# Mutating a nanobody against a bacterial integrase

The target was an integrase from Gammaproteobacteria, possibly just one domain of it: MEQWVRERVDTYLRHGGKTSRRAMVKRLIAILLDIRQYEPGVRQPPQIGRAHIHRYWARQSQLADRTRQDHWYALCLLWALLERPGEPPKPPLV

The starting nanobody, numbered sequentially along its chain: QVQLQESGGGSVQAGGSLTLSCAASGYTFSNYAMGWFRQAPGKENEGVAAISSNGGSTTYADSVKGRFTISRDNAKDTVYLRMNSLKPEDTAIYYCASLIILSLSPEFVLYWGQGTQVTVSS

Structure prediction before any mutation:
């Protein structure tokens, strides 16, 4: 998980506001480690599908709206690194 | 290797027009929102315009609304910025960018272009 992300974000981390970019990358790694812990078939990020993200949101139902938005931004980074069209599933409304 | 190459910059008199182009290669351009950002000497980088991956949504900085138009041609892997009614304060280096999301915030830029100079004389 961590190695896959770090191999692909080098250019992203070198440009612009480095503190906020590092925080987004750390958040993505934490999300991926959570998904790997609870999803036996997921070993690497390319195996993550929309259903895994929906179940991730169910595990995070107590997060504040602002925190869920930050997690969703990190998942948007994942979608971009995977070169997937569209957007990841948004958190459910509270 | 992702490459974003801007063109169409130059010098123009106030009230004039320019169109910037950005050719993308090394990735699937149609999967990404795209943006234009600018940096004047001694100032922070600012988002100018952004367009969604399919071209269906656009957003603009208040300072350029009604004067600038972003568009894209996914068949040519190219994004455009048409700039009308140019003012001296539009003088900057303009950067094409691939975006993580449709946003004018630089923190959501995934790939940056090389930059092209636009100079507007009074």
């Amino acid at each position: 998980m961590e190695q896959w992300v770090r191999e692909r974000v080098d250019t992203y981390l070198r440009h612009g506001g480095k503190t906020s970019r590092r925080a987004m990358v750390k958040r993505l790694i934490a999300i991926l480690l959570d998904i790997r812990q609870y999803e036996p078939g997921v070993r690497q990020p390319p195996q993550i599908g929309r259903a895994h993200i929906h179940r991730y949101w169910a595990r995070q139902s107590q997060l504040a709206d602002r925190t869920r938005q930050d997690h969703w931004y990190a998942l948007c980074l994942l979608w971009a690194l995977l070169e997937r069209p569209g957007e990841p599933p948004k958190p459910p409304l509270v | 290797q992702v490459q974003l190459q801007e063109s169409g910059g130059g010098s123009v008199q106030a009230g004039g027009s320019l169109t910037l182009s950005c050719a993308a290669s090394g990735y699937t351009f149609s999967n990404y929102a795209m943006g234009w950002f600018r940096q004047a000497p001694g100032k922070e980088n600012e988002g100018v315009a952004a367009i969604s991956s399919n071209g269906g949504s656009t957003t603009y900085a208040d300072s350029v609304k009604g004067r600038f138009t972003i568009s894209r041609d996914n068949a040519k892997d190219t994004v455009y910025l048409r700039m009308n009614s140019l003012k001296p304060e539009d003088t900057a280096i303009y950067y094409c960018a691939s975006l993580i999301i449709l946003s004018l915030s630089p923190e959501f830029v995934l790939y940056w272009g090389q930059g092209t100079q636009v100079t507007v004389s009074s």

Every structure and every effect on binding described here was predicted by computer, not measured.

## CDR3 and the target's helices

The first variant combined I101L and P106S, and its predicted target engagement was comparable to that of the starting design, which remained the incumbent. In the binder's CDR3 loop, Leu101 lay against the target's Tyr73 and Cys76 just as isoleucine had. Ser106 kept proline's hydrogen bond to the target's Arg21. That bond came from the backbone, which probably explains why it survived a change of side chain.

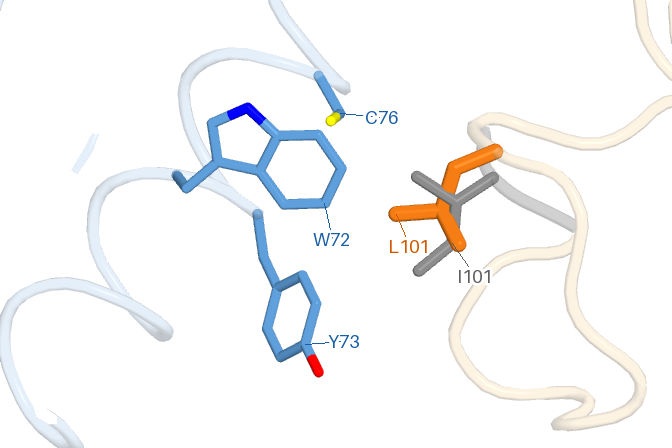
I101L beside the target's Trp72, Tyr73 and Cys76, with the old side chain gray, the new one orange and target residues blue. Each close-up shows one of several predicted models, with close polar atoms joined by dashes; some don't hold up in repeat predictions, and the text doesn't count them.

Swapping in T28A and I100L was predicted to leave the nanobody a far weaker binder. Thr28, in CDR1, had only grazed the target's Glu83, whereas Ile100 had rested on its Tyr12, Cys76 and Leu77. The variant could not be placed reliably on the target, so there were no new contacts to interpret.

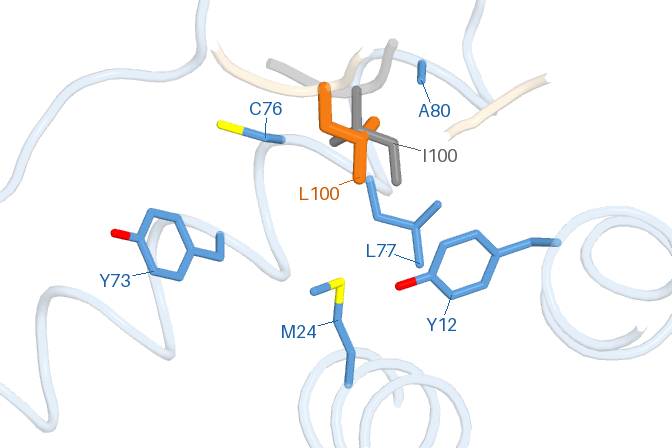
I100L with the target's Tyr12, Met24, Cys76 and Leu77.

The modeling suggested that I101V with F108I greatly loosened binding, and again the nanobody's position was uncertain. Ile101 had covered the target's Tyr73 and Cys76, and Phe108 its Met24 and Tyr73. Shrinking both side chains may have left too little nonpolar surface around Tyr73.

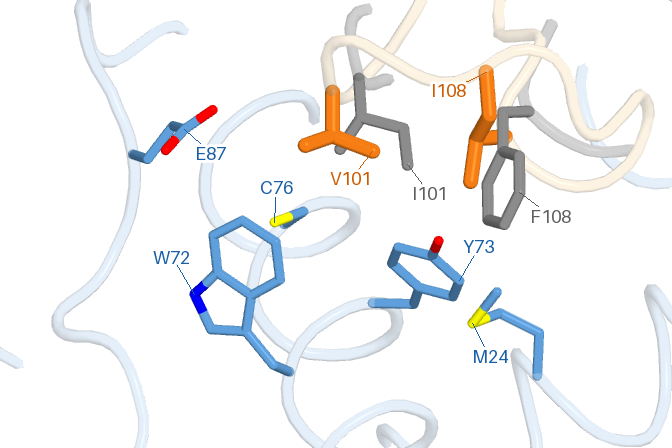
I101V and F108I near the target's Met24, Tyr73 and Cys76.

## The Tyr12–Leu77 patch and its surroundings

With Y32K and I100F, predicted engagement improved greatly, and this variant became the incumbent. Phe100 kept isoleucine's contacts with the target's Tyr12, Cys76 and Leu77 and also reached Met24, plausibly because a broad ring filled this hydrophobic patch better.

In CDR1, Lys32 gave up tyrosine's hydrogen bond to the backbone of the target's Ala80, but still leaned on that residue and formed a salt bridge with Glu83. The binder's Thr28 also gained a backbone hydrogen bond to Glu83. Either mutation, or both, could have driven the improvement.

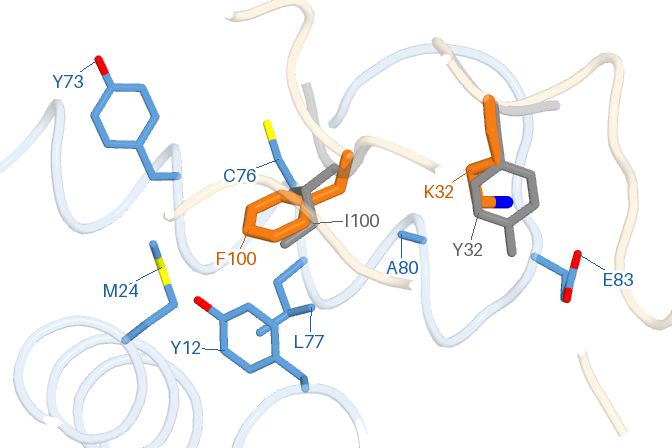
I100F and Y32K with the target's Tyr12, Met24, Leu77, Ala80 and Glu83.

Introducing I101P and F108Y gave a weaker predicted binder. Pro101 still met the target's Tyr73 and Cys76, and Tyr108 still met Met24 and Tyr73, so the contacts did not explain the decline. Proline may have constrained the loop, or the added hydroxyl may have suited its nonpolar surroundings poorly.

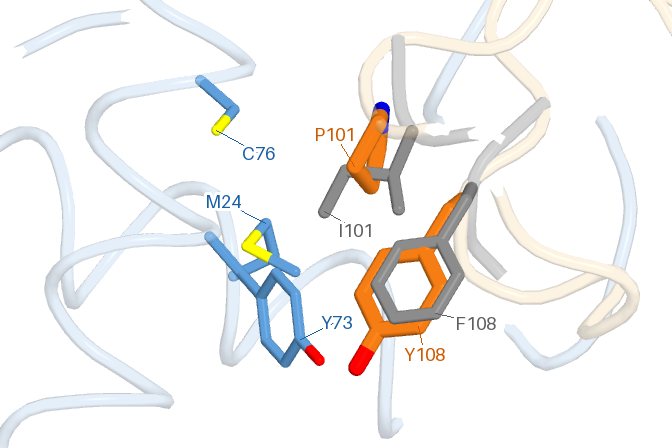
I101P and F108Y against the target's Met24, Tyr73 and Cys76.

In the modeled complex, K32H with F100I loosened binding sharply. His32 stayed against the target's Ala80 but made no salt bridge to Glu83, as might be expected of a shorter, mostly uncharged side chain. Ile100 fell short of the target's Met24.

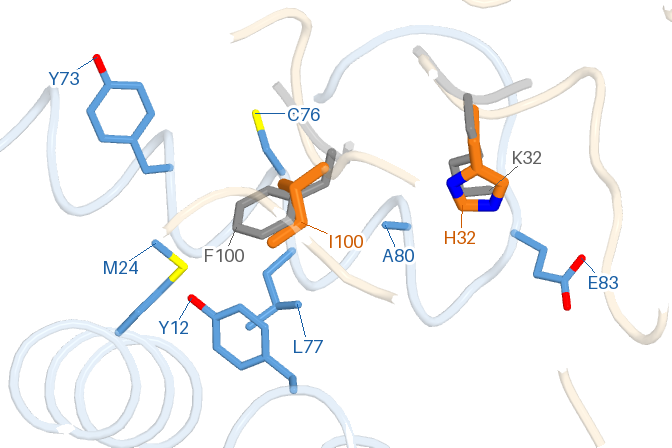
F100I and K32H with the target's Tyr12, Met24, Leu77, Ala80 and Glu83.

The computed effect of F100W and P106E was a large drop in engagement. Trp100 touched everything phenylalanine had and added the target's Tyr73, but the binder's Phe108 lost Met24, suggesting that the bigger ring crowded its neighbor. Glu106 kept the backbone bond to the target's Arg21, though its new charge could also have mattered.

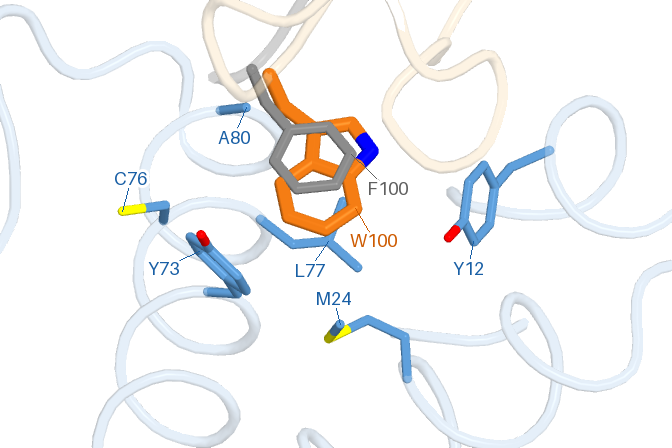
F100W among the target's Tyr12, Met24, Tyr73, Cys76 and Leu77.

Substituting F100I and E107G was expected to make a much weaker binder. Ile100 again missed the target's Met24. Gly107 lost glutamate's backbone hydrogen bond to the target's Tyr12 and only brushed Tyr12 and Arg21, perhaps because glycine let the loop flex. The binder's Leu110 settled against Tyr12, evidently without making up the difference.

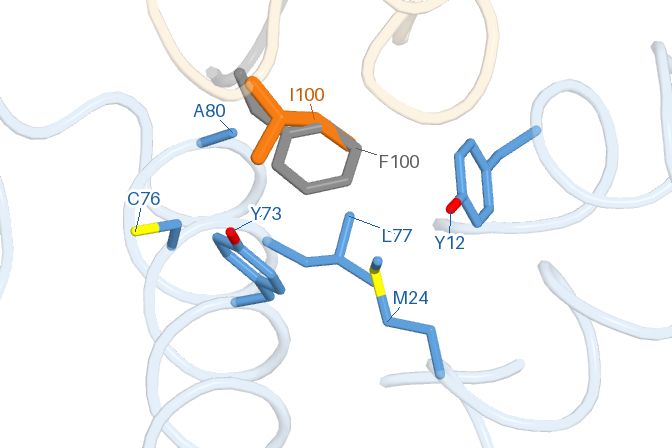
F100I beside the target's Tyr12, Met24, Cys76 and Leu77.

## CDR1, the Glu83 loop and the edges of the patch

The model indicated that Y27W with L110F loosened binding considerably. Phe110 turned leucine's glancing contacts with the target's Tyr12, Leu77, Ala80 and Leu81 into close packing, and the binder's Tyr111 picked up the target's Thr11.

CDR1 meanwhile lost ground. Tyr27 had skimmed the target's Glu83, but Trp27 made no lasting contact, and the binder's Thr28 and Asn31 both lost their hydrogen bonds to Glu83. Extra packing in one place seems to have come at the expense of polar anchors in another.

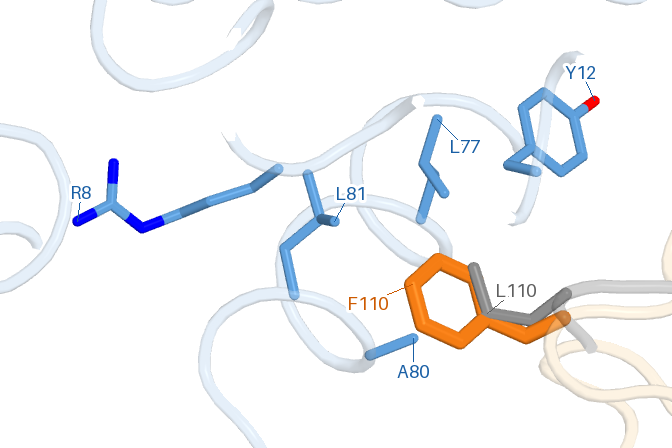
L110F facing the target's Tyr12, Leu77, Ala80 and Leu81.

Predicted engagement improved with N31I and E107T, and both were carried forward in a new incumbent. The binder's Asn31 had hydrogen-bonded to the backbone of the target's Glu83 and touched Pro85. Ile31 traded that bond for broader packing along Glu83, Arg84 and Pro85, where even the charged residues offer nonpolar carbon atoms.

Thr107 preserved the backbone bond to the target's Tyr12 and added a hydrogen bond to Ser20, a natural partner for a short hydroxyl side chain. The two contributions could not be separated.

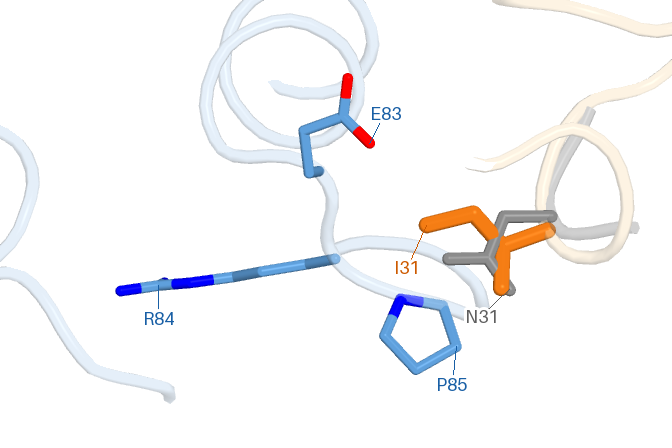
N31I alongside the target's Glu83, Arg84 and Pro85.

Bringing in Y27A and I101W left a weaker binder in the prediction. Ala27, like tyrosine, hardly met the target's Glu83. Trp101 kept the target's Tyr73 but exchanged Cys76 for Trp72. The binder's Leu110 gained contact with Leu81, while Ile31 came off Glu83 and Thr28 merely rested against it, without its backbone and side-chain hydrogen bonds. The bulky ring may have shifted how the nanobody sat.

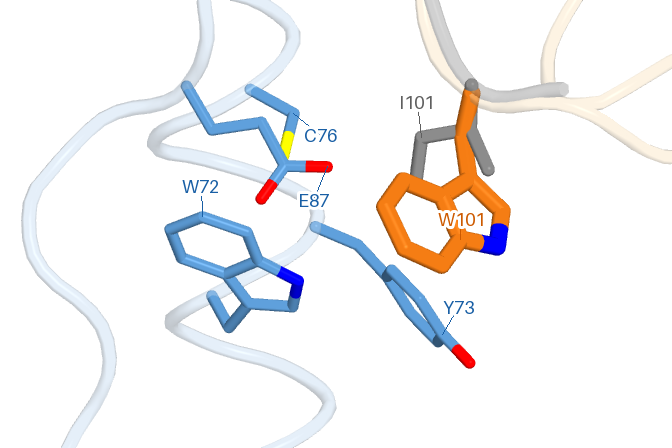
I101W near the target's Trp72, Tyr73 and Cys76.

According to the model, Y27R with F100I loosened binding by a wide margin. Arg27 formed a salt bridge with the target's Glu83, but the binder's Lys32 lost its own, and Thr28 again went from hydrogen bonding to simple packing. The arginine may have competed for the same carboxylate. Ile100 also gave up the target's Met24.

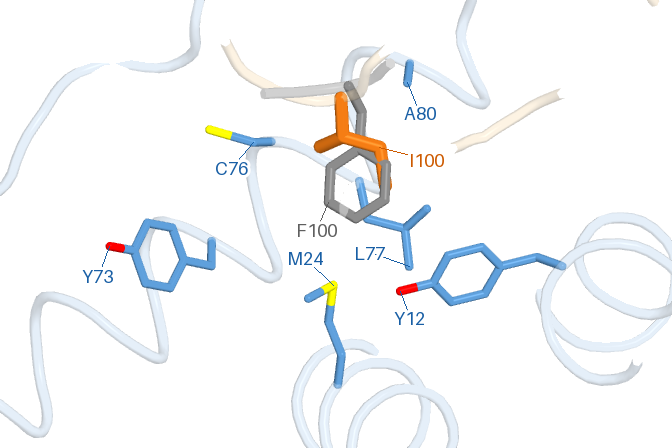
F100I with the target's Tyr12, Met24, Cys76 and Leu77.

## Along CDR3, from Cys76 to Ser20 and Arg21

F100M and P106W greatly reduced computed engagement. Met100 held the target's Tyr12 and Leu77 but lost Met24 and Cys76, suggesting that a flexible chain was a poor substitute for the ring. Trp106 kept the backbone bond to the target's Arg21 and lay over Gly16 and Gly17, while the binder's Ile101 reached Trp72. In CDR1, Thr28 lost its bonds to the target's Glu83, and Lys32 left Ala80.

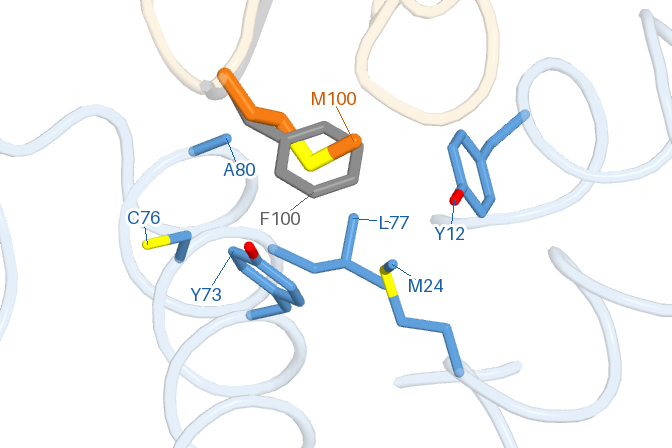
F100M among the target's Tyr12, Met24, Cys76 and Leu77.

Swapping in F100I and V109A was predicted to weaken the binder. Ala109 maintained valine's backbone bond to the target's Arg21. The likelier costs were Ile100 missing the target's Met24 and Lys32 losing its salt bridge to Glu83, although the binder's Leu110 gained packing on Tyr12 and Leu81.

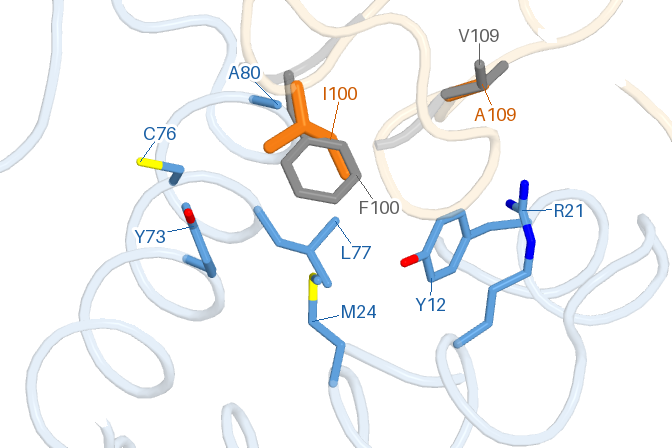
F100I and V109A with the target's Tyr12, Arg21, Met24, Cys76 and Leu77.

The modeled complex suggested that Y27G with T107V left binding about the same, so the incumbent stayed. Gly27 remained marginal to the target's Glu83. Val107, similar in shape to threonine, kept the backbone bond to the target's Tyr12 and packed against Ser20 instead of hydrogen-bonding to it. The binder's Ile101 gained Trp72, while Thr28's backbone bond and Lys32's salt bridge to Glu83 disappeared, so neither appeared indispensable.

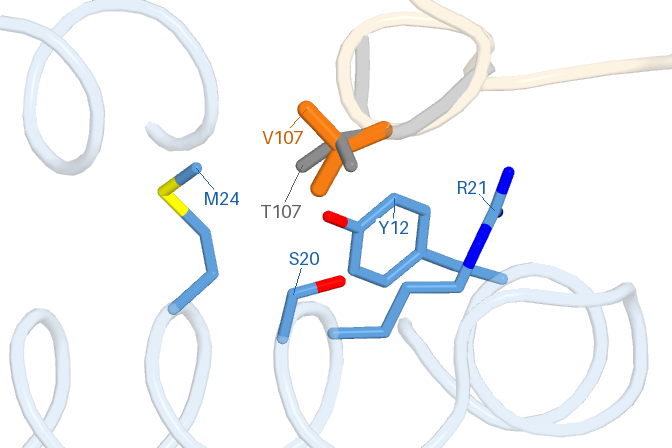
T107V beside the target's Tyr12, Ser20 and Arg21.

With I31N and F100L, predicted engagement fell steeply. Asn31 touched only Pro85 of the target's loop, and Leu100, like methionine, kept Tyr12 and Leu77 but lost Met24 and Cys76. The binder's Thr28 and Lys32 also lost their polar links to Glu83, so both CDRs made poorer contact.

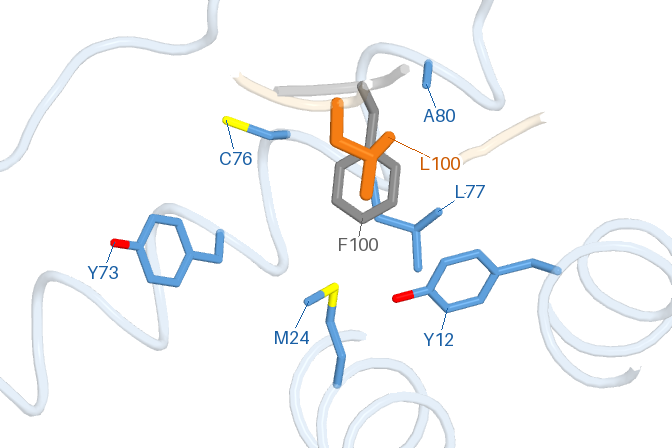
F100L near the target's Tyr12, Met24, Cys76 and Leu77.

## The whole interface

The best design carried N31I, Y32K, I100F and E107T. It had a confidently modeled interface and was predicted to bind far better than the starting nanobody.

Its sequence: QVQLQESGGGSVQAGGSLTLSCAASGYTFSIKAMGWFRQAPGKENEGVAAISSNGGSTTYADSVKGRFTISRDNAKDTVYLRMNSLKPEDTAIYYCASLFILSLSPTFVLYWGQGTQVTVSS

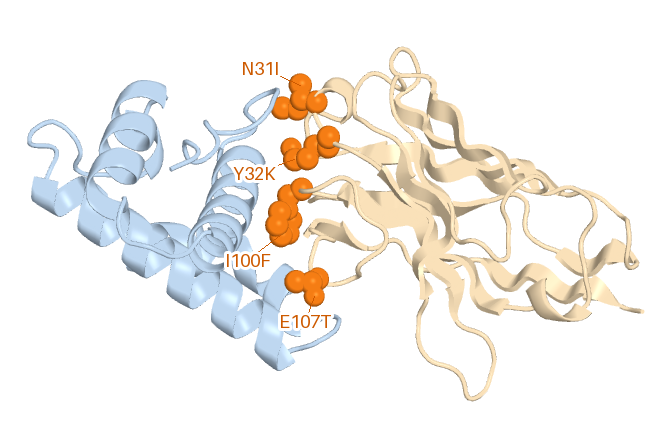
The final complex, with the target pale blue, the binder pale orange and side chains that differ from the start as orange spheres.

The predictions favored a hydrophobic CDR3 center with phenylalanine at binder position 100, spanning the target's Tyr12, Met24, Cys76 and Leu77. Every variant that replaced it, whether with isoleucine, leucine, methionine or tryptophan, fared worse, though each carried a second mutation. Beside it, the models preferred isoleucine or leucine at 101 and phenylalanine at 108, covering the target's Tyr73.

Binder positions 106, 107 and 109 held the target's Arg21 and Tyr12 through backbone bonds and allowed some variety: proline or serine at 106, and threonine or valine at 107. In CDR1, the favored arrangement had nonpolar Ile31 along the target's Glu83–Pro85 loop, with Thr28's hydroxyl and Lys32's positive charge meeting Glu83.

With the same caution about paired mutations, the predictions argued against glycine at binder position 107, proline or tryptophan at 101, shrinking 101 and 108 together, and a competing positive charge at 27. They also disfavored large aromatics at 106 or 110, whose added packing coincided with lost CDR1 hydrogen bonds.